Mutating a minibinder against a Eubacteriales phosphoesterase

The binder covers a surface of a Eubacteriales phosphoesterase where a helix bearing acidic side chains lies beside a group of strands, mostly from the C-terminal end of the chain. The strands present tyrosines, valines and lysines, and polar loops border the patch.

Target sequence: MKTCIVLSDTHGNAQAIRDLDGMFAENDYIIHLGDTSSDGSLIRKSYPAKTTLINGNCDFYLKFGEDESVITVENVKIFACHGHNYSVKTTLLRLAARAKELGCDIALYGHTHEAREDVIDGITLLNPGSLSRFGGKSYLYLVVNGEKFTYKHVGIN

Starting binder, 63 residues: QKRKKRLKLQRRMFRKMKRVMKRYLENGGEPPPDSDDSDSDDDEEVDAFLAALMAGLTIPRAA

Predicted starting complex, target first:
């Protein structure tokens, strides 16, 4: 069994990142989906072995992460991206097709600031929501056991 | 003030969840003995959250 903390769209909210430090320390993986990867680099400095950073649409001059990544956790393949290159504000079909092409079970994305879950063509698509200072704040708690997984959106305000 | 209380509750829920799941896996997928799980300070919110997460990992889908 492995546990993942998935967050996105922090937009300079250092306090939200500090609030989650206990969760970062006590869980197996940390995945920051961008906007910004420089925010995520603060997390990676403390947890270099378990942090994945993704570049968002705001990360074109200072890129601390990858544009997209495939992460294998036990027997589950996870596609991680920010989503801006897949038109996720308009449709999830491109993102689902890419994840399926790569043989992934899960697609993680951000960009919309909307916590949501969808299933398209056997792919589970998950957005953790935003940790920016404005609006509702959330992240995703993802648990993987063998080839099975479960998740919960977790609000912080 | 409410934010700090929520964060503390979340950490406690996830610590308990990991402890119970590890004991399940170590005990061959069977519940551990009650004497090891007697946490009288426990919250119904924590137990409900664990049940929801465990359902996603162990219970077969109905379809």
């Amino acid at each position: 069994m492995k546990t993942c903390i998935v967050l996105s769209d922090t937009h300079g909210n250092a306090q939200a990142i500090r609030d989650l430090d206990g969760m970062f320390a006590e869980n197996d993986y940390i995945i920051h989906l961008g906007d910004t990867s420089s925010d995520g680099s603060l997390i990676r400095k403390s947890y270099p072995a378990k942090t994945t950073l993704i570049n968002g649409n705001c990360d074109f001059y200072l890129k601390f992460g990858e544009d997209e990544s495939v992460i294998t956790v036990e027997n589950v393949k996870i596609f991680a991206c920010h989503g801006h290159n897949y038109s996720v504000k308009t449709t999830l079909l491109r993102l689902a097709a890419r994840a399926k092409e790569l043989g992934c079970d899960i697609a993680l994305y951000g960009h919309t600031h909307e916590a949501r879950e969808d299933v398209i063509d056997g792919i589970t698509l998950l957005n953790p929501g935003s940790l920016s200072r404005f609006g509702g704040k959330s992240y995703l708690y993802l648990v993987v056991n063998g080839e099975k997984f479960t998740y919960k959106h977790v609000g912080i305000n | 003030q409410k934010r700090k209380k929520r964060l503390k509750l979340q950490r406690r829920m996830f610590r308990k969840m990991k402890r119970v799941m590890k004991r399940y896996l170590e005990n061959g997928g069977e519940p551990p003995p009650d004497s090891d799980d007697s946490d009288s300070d426990d919250d119904e919110e924590v137990d409900a959250f664990l049940a929801a997460l465990m359902a996603g990992l162990t219970i077969p889908r109905a379809a």

All structures and outcomes here are computed, so each verdict comes from a prediction and none from an experiment. Mutations are always in the binder, and target residues are marked as such. Each trial is made on the current lead, the best design so far, and compared with it.

Trial 1 makes F14R, K18L and L25I in the binder's first helix. The starting design has no reliable placement on the target, so the old residues have no assignable contacts. Carrying these mutations, the binder is predicted to be weaker than the start, which remains the current lead. The variant cannot be placed either, leaving no structural explanation.

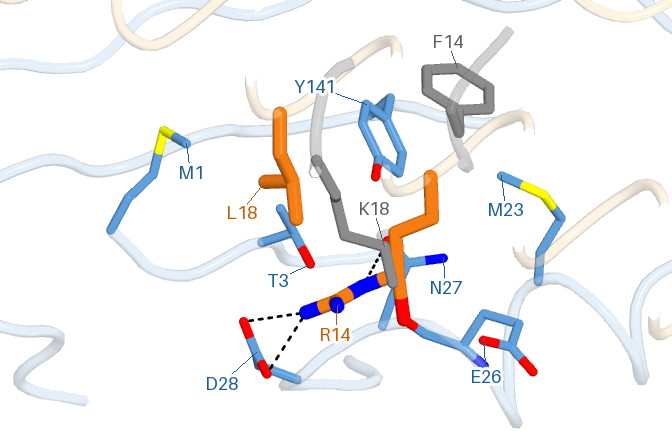
F14R and K18L with target M23, E26, N27 and Y141; in close-ups, old side chains are gray, new ones orange and target residues blue. These views use one predicted model apiece and draw its polar contacts as dashes; the description keeps to bonds found in a majority of the models.

Trial 2 pairs K18R in the first helix with R61E in the C-terminal tail, again with no known contacts for the old residues. With both applied, predicted binding is enhanced, and this variant becomes the current lead. The binder now takes a defined position. R18 lies against target T3, forms a salt bridge with target E26 and hydrogen bonds to target N27 and Y141, while E61 finds no lasting partner. Arginine's broad guanidinium group can reach more polar partners than lysine's amine, which may explain the gain, although neither mutation is tested alone.

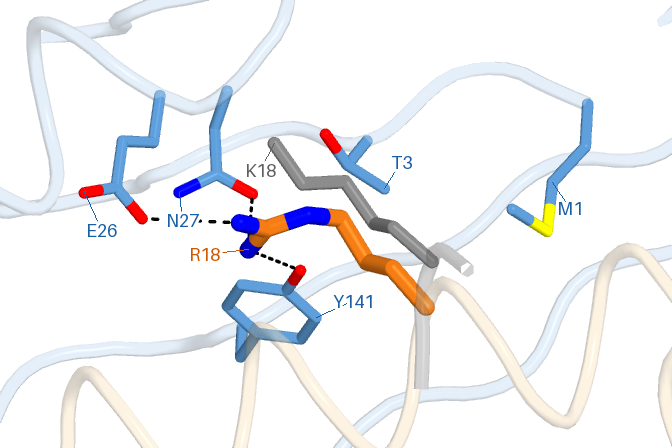
K18R with target T3, E26, N27 and Y141.

Trial 3 makes L7K and L57Q. L7, in the first helix, rests against target D19 and I156, and L57, in the tail, against target V143, K148, F149 and T150. Our model estimates that the pair greatly diminishes binding, and it is dropped. The binder loses its defined position, plausibly because two separate nonpolar contacts receive polar side chains at once.

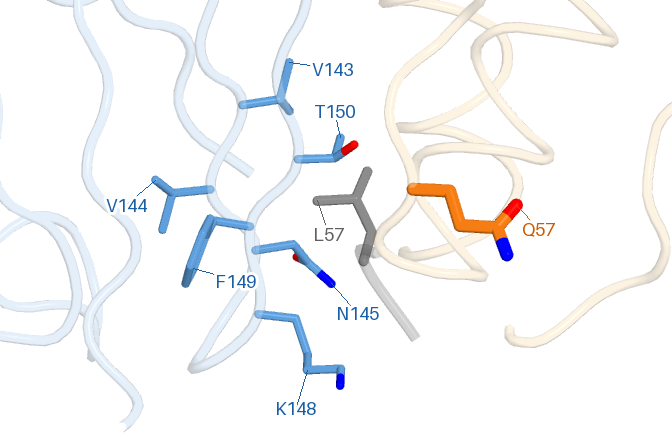
L57Q, overlaid on the earlier design's pose, with target V143, K148, F149 and T150.

Trial 4 makes R3V and R11K in the first helix. R3 forms a salt bridge with target D19, while R11 lies along target G22 and M23 and pairs with target E26. The computed verdict is destabilizing for binding, so the current lead stands. No dependable pose emerges. Valine cannot keep the pairing with target D19, and lysine keeps the charge at 11 but alters its reach, so either could contribute.

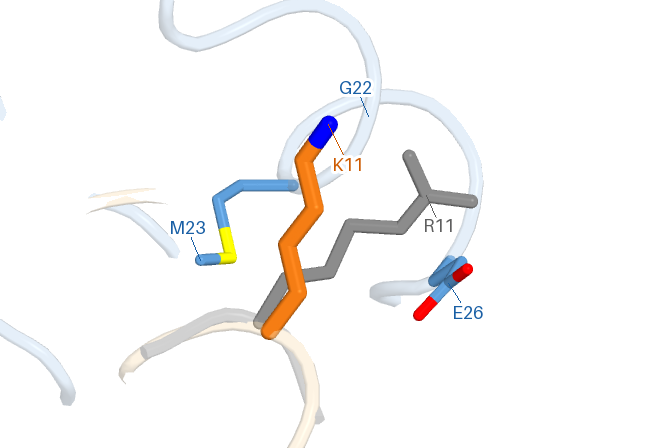
R11K with target G22, M23 and E26.

Trial 5 replaces the same two salt-bridging arginines through R3F and R11P, and adds F14M, where the phenylalanine touches target M23, Y141 and V154. Our model suggests that the set hinders recognition of the target, and it is not kept. The binder's placement becomes uncertain. Proline lacks the backbone NH that a helix needs and is a reasonable suspect, but its effect cannot be separated from the others.

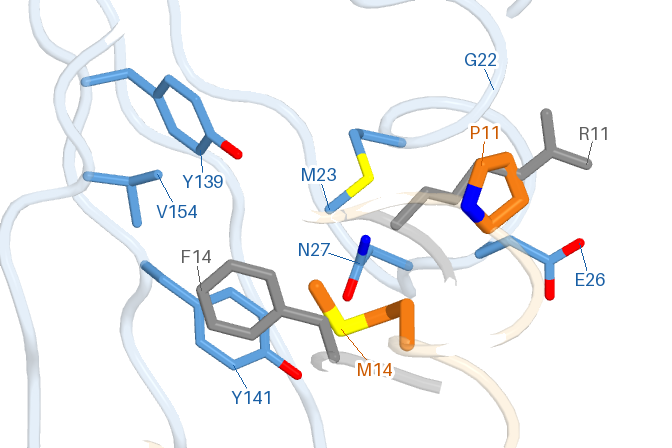
F14M and R11P with target G22, M23, E26, Y141 and V154.

Trial 6 makes R3N and L7W. Both old residues meet target D19, and L7 also reaches target I156. Carrying the pair, the binder is expected to be far weaker than the current lead, which stays. There is no trustworthy pose to inspect. Tryptophan may be too bulky for this spot, and asparagine has no charge to offer the aspartate.

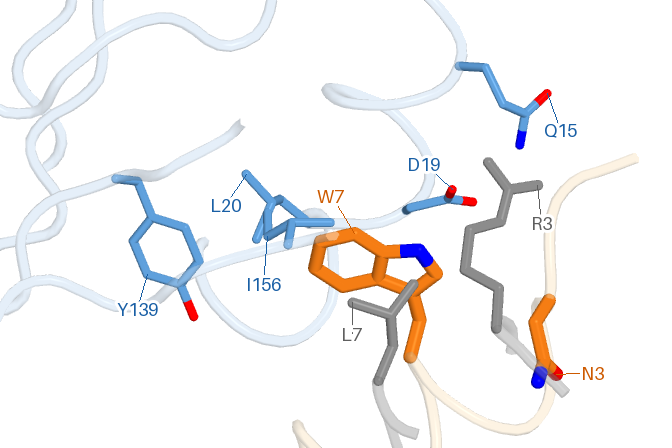
L7W and R3N with target Q15, D19, L20 and I156.

Trial 7 combines R11S, F14Q and L53I. R11 contacts target G22, M23 and E26, F14 covers target M23, Y141 and V154, and L53, in the second helix, touches target T150. With all three applied, modelled binding is sharply reduced, and the variant is set aside. It has no settled position. Serine may be too short to cover the target helix, though the loss cannot be assigned to one mutation.

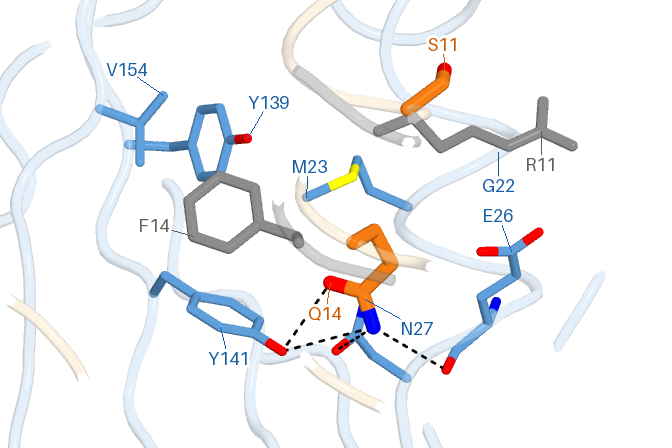
F14Q and R11S with target G22, M23, E26, Y141 and V154.

Trial 8 makes R11K and F14L, replacing two residues that both rest on target M23. Our model estimates that they strongly diminish binding, and neither is carried forward. The complex is again poorly defined. Both substitutions look conservative, but reshaping side chains on adjacent helical turns may spoil their shared fit.

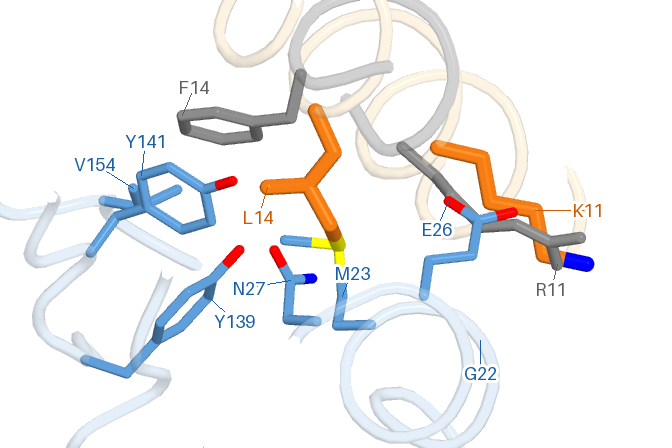
F14L and R11K with target M23, E26, Y141 and V154.

Trial 9 makes R6D and L53E. R6 hydrogen bonds to the backbone of target N157, and L53 sits against target T150. The predicted verdict is strongly destabilizing for binding, leaving the current lead in place. No reliable contacts can be read. Aspartate cannot donate arginine's hydrogen bond, and glutamate at 53 would bring a charge into a packing contact, so both are possible causes.

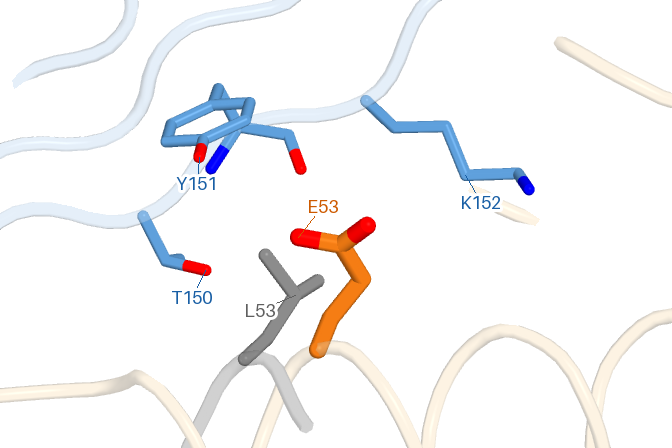
L53E, overlaid on the earlier design's pose, with target T150, Y151 and K152.

Trial 10 makes L7F and L53M, at the leucine touching target D19 and I156 and the one touching target T150. Our model suggests that they have little effect on recognition of the target, and the current lead is retained. F7 keeps both partners and adds target L20, while M53 moves to target V143. Binder Q10 trades a hydrogen bond to the backbone of target G155 for one to target Y139. Both mutated sites seem to tolerate other nonpolar shapes.

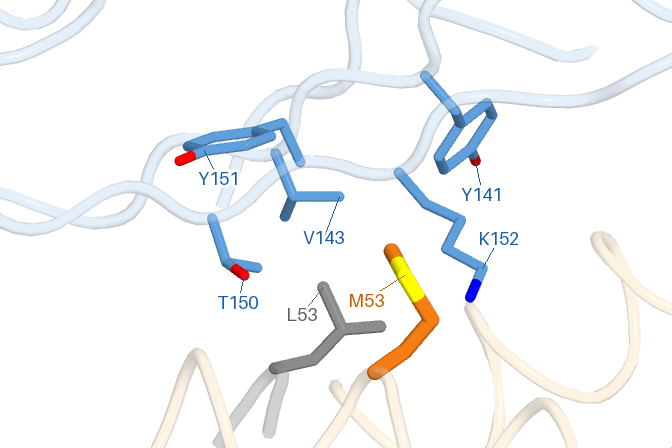
L53M with target Y141, V143, T150 and K152.

Trial 11 changes those leucines through L7M and L53F, and adds R15K at an arginine paired with target E26. Carrying the three, the binder is predicted to be about as strong as the current lead, which stays. M7 keeps leucine's partners and F53 spreads over target M1, V143 and T150, but K15 only grazes target E26, and binder L57 leaves target F149 and T150. Gains and losses may simply cancel.

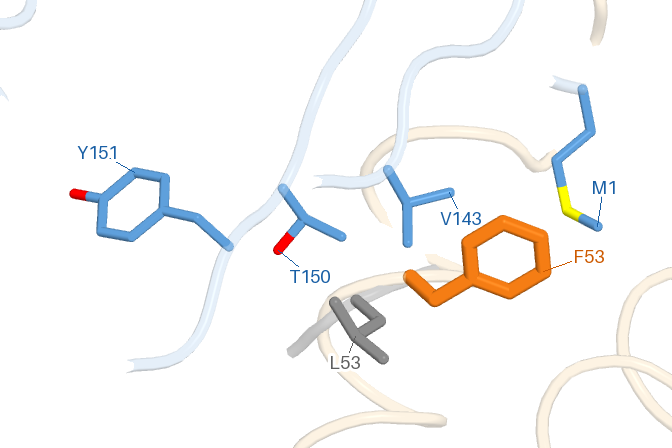
L53F with target M1, V143 and T150.

Trial 12 makes L7I and E30V. L7 lies against target D19 and I156, whereas E30, in the loop after the first helix, has no persistent contact. With the pair applied, computed binding is enhanced, and both pass into the current lead. I7 adds target L20, and V30 stays unengaged. Binder R3 leaves target D19 for the backbone of target I156, close to the like charge of target K137. Isoleucine's branched shape may fit well, but F7 also reached target L20 without a gain, so the contacts do not fully explain this result.

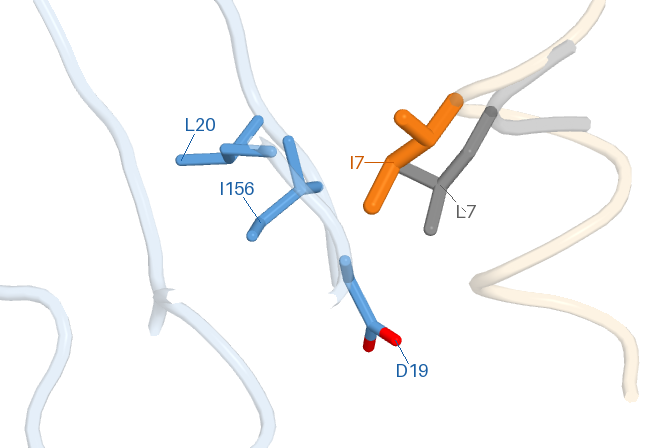
L7I with target D19, L20 and I156.

Trial 13 makes I7W and R11L. I7 touches target D19, L20 and I156, and R11 lies over target G22 and M23 while pairing with target E26. Our model estimates that the pair greatly diminishes binding, and it is discarded. The binder can no longer be placed with confidence. Both variants with W7 have fared very poorly, which points toward crowding there, though each carries another mutation.

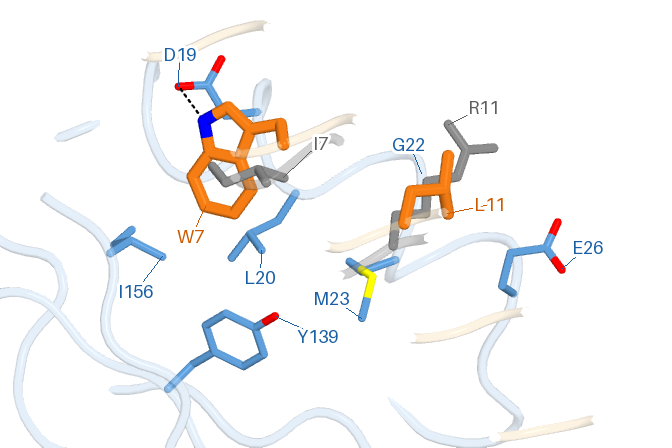
I7W and R11L with target D19, L20, G22, M23, E26 and I156.

Trial 14 makes F14Q, K22E and P60V. F14 contacts target M23, Y141 and V154, while K22 in the first helix and P60 in the tail have no regular partners. The computed verdict is stabilizing for binding, and the variant becomes the current lead. In a shifted pose, Q14 still meets target M23 and hydrogen bonds to target N27 and Y141. E22 touches target M1, binder R3 returns to target D19, and V60 lies against target F149 with a hydrogen bond between their backbones. Replacing proline frees a backbone NH and probably helps the tail pair with that strand, while glutamine appears to suit the polar rim of its site. F14Q also occurred in the losing trial 7, so the surrounding changes evidently matter.

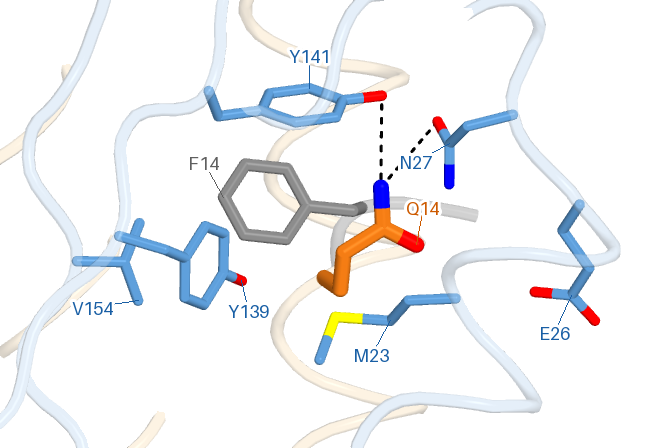
F14Q with target M23, N27, Y141 and V154.

Trial 15 makes R3W, R18S and E22H. R3 touches target Q15 and pairs with target D19. R18 rests on target T3 and Y141 and hydrogen bonds to the backbone of target E26, and E22 meets target M1. Our model suggests that the set severely hinders recognition, so the current lead holds. W3 has no stable contact, S18 reaches only target Y141, and H22 stays by target M1. Serine hydrogen bonds to that tyrosine, while binder Q14 switches its bond from it to target Y139. Losing the reach and charge of two arginines is the likeliest cause.

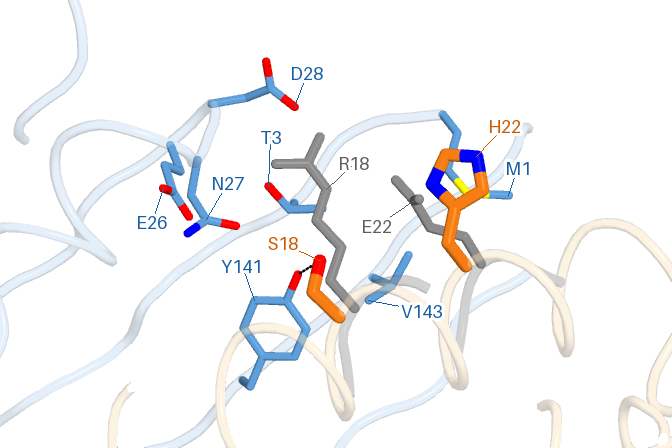
R18S and E22H with target M1, T3, E26 and Y141.

Trial 16 makes I59F and A62V in the tail. I59 touches target K148, and A62 touches target D105 and E147, sharing a backbone hydrogen bond with the latter. Carrying both, the binder is predicted to be stronger and takes over as the current lead. The old partners remain, and V62 also reaches target F149. Binder Y24, T58 and E61 gain contacts with target T150, Y151 and E147 respectively, while binder A63 loses a hydrogen bond to target D105. Valine favors an extended backbone, and the larger side chains together may seat the tail more closely.

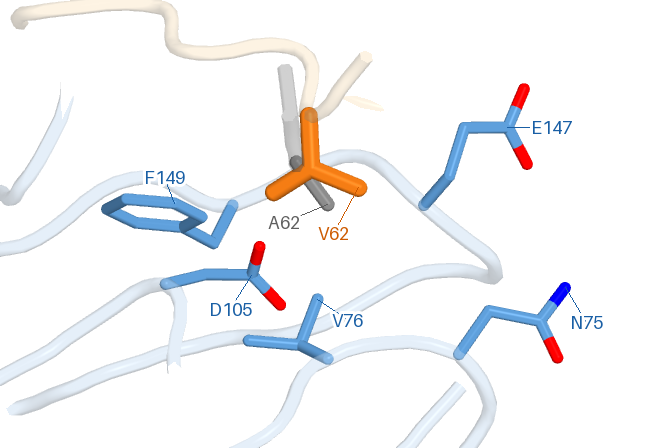
A62V with target D105, E147 and F149.

Trial 17 makes Q1S, R11L and P32V. Of the old residues only R11 consistently meets the target, touching its G22 and pairing with its E26. With these applied, predicted binding is enhanced, and all three join the current lead. L11 gives up the salt bridge and covers target G22 and M23, while S1 and V32 remain unengaged. Leucine plausibly suits the nonpolar surface beside the glycine, although the two loop mutations may contribute. This adds to the suspicion of W7 in trial 13, but the pose has also changed since then.

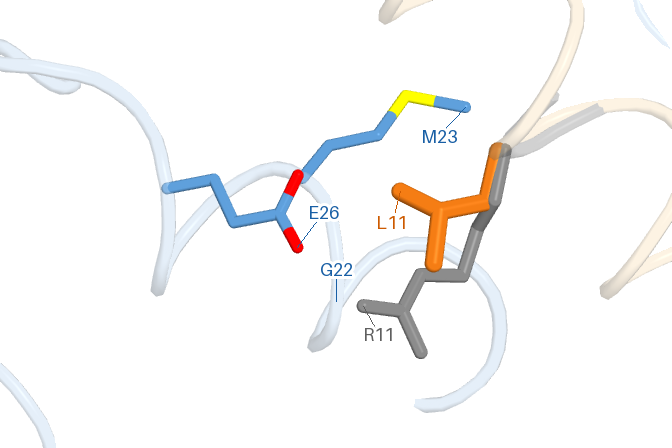
R11L with target G22, M23 and E26.

Trial 18 makes K8R and L9V at first-helix positions with no sustained target contact. Our model estimates that they leave binding essentially unchanged, and the current lead is kept. The new side chains do not engage the target either, which probably explains the indifference.

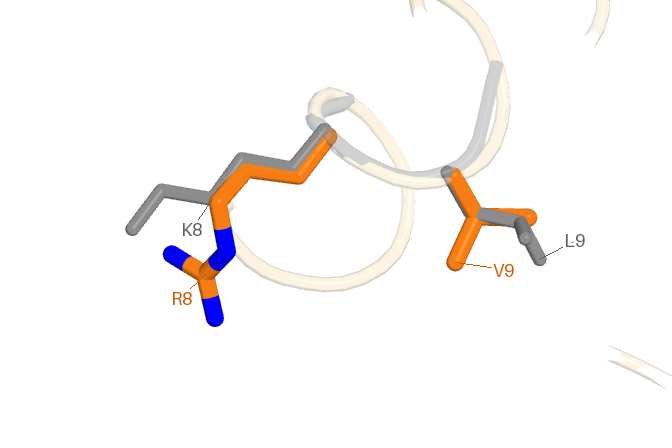
K8R and L9V, with no target residue near enough to draw.

The best design overall comes from trial 17, with a confidently modelled interface and far better predicted binding than the start. It carries Q1S, L7I, R11L, F14Q, K18R, K22E, E30V, P32V, I59F, P60V, R61E and A62V.

Final binder: SKRKKRIKLQLRMQRKMRRVMERYLENGGVPVPDSDDSDSDDDEEVDAFLAALMAGLTFVEVA

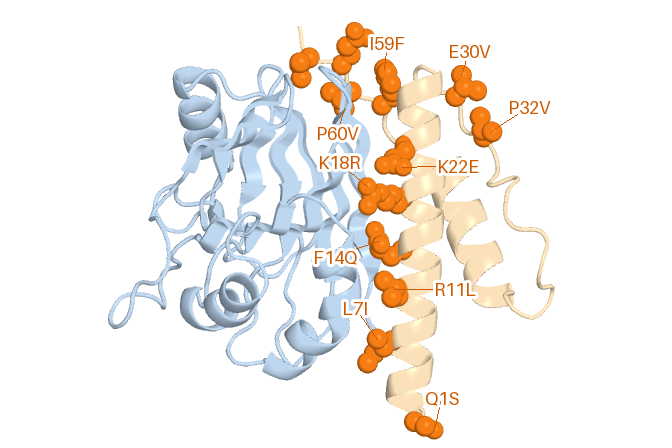
The whole final complex, with the target pale blue, the binder pale orange and side chains that differ from the start as orange spheres.

Against this target, the predictions favor a long helix that mixes charged and nonpolar contacts. Binder R3 and R15 pair with target D19 and E26, and medium-sized nonpolar residues, I7 and L11, cover the target helix between them. Near target Y141 they favor hydrogen-bonding side chains with some reach, Q14 and R18. Binder M17, M21 and L25 lie across the target's strands, although their individual worth is untested. In the tail they favor an extended, largely nonpolar stretch, with F59 against target K148 and the backbones of V60 and V62 bonded to target F149 and E147.

The predictions disfavor variants that remove arginine at 3, 6 or 18, put tryptophan or lysine at 7, put proline, serine or lysine at 11, or make 53 or 57 polar. Every mutation was tried alongside others, so these preferences are firmer for the combinations than for any single residue.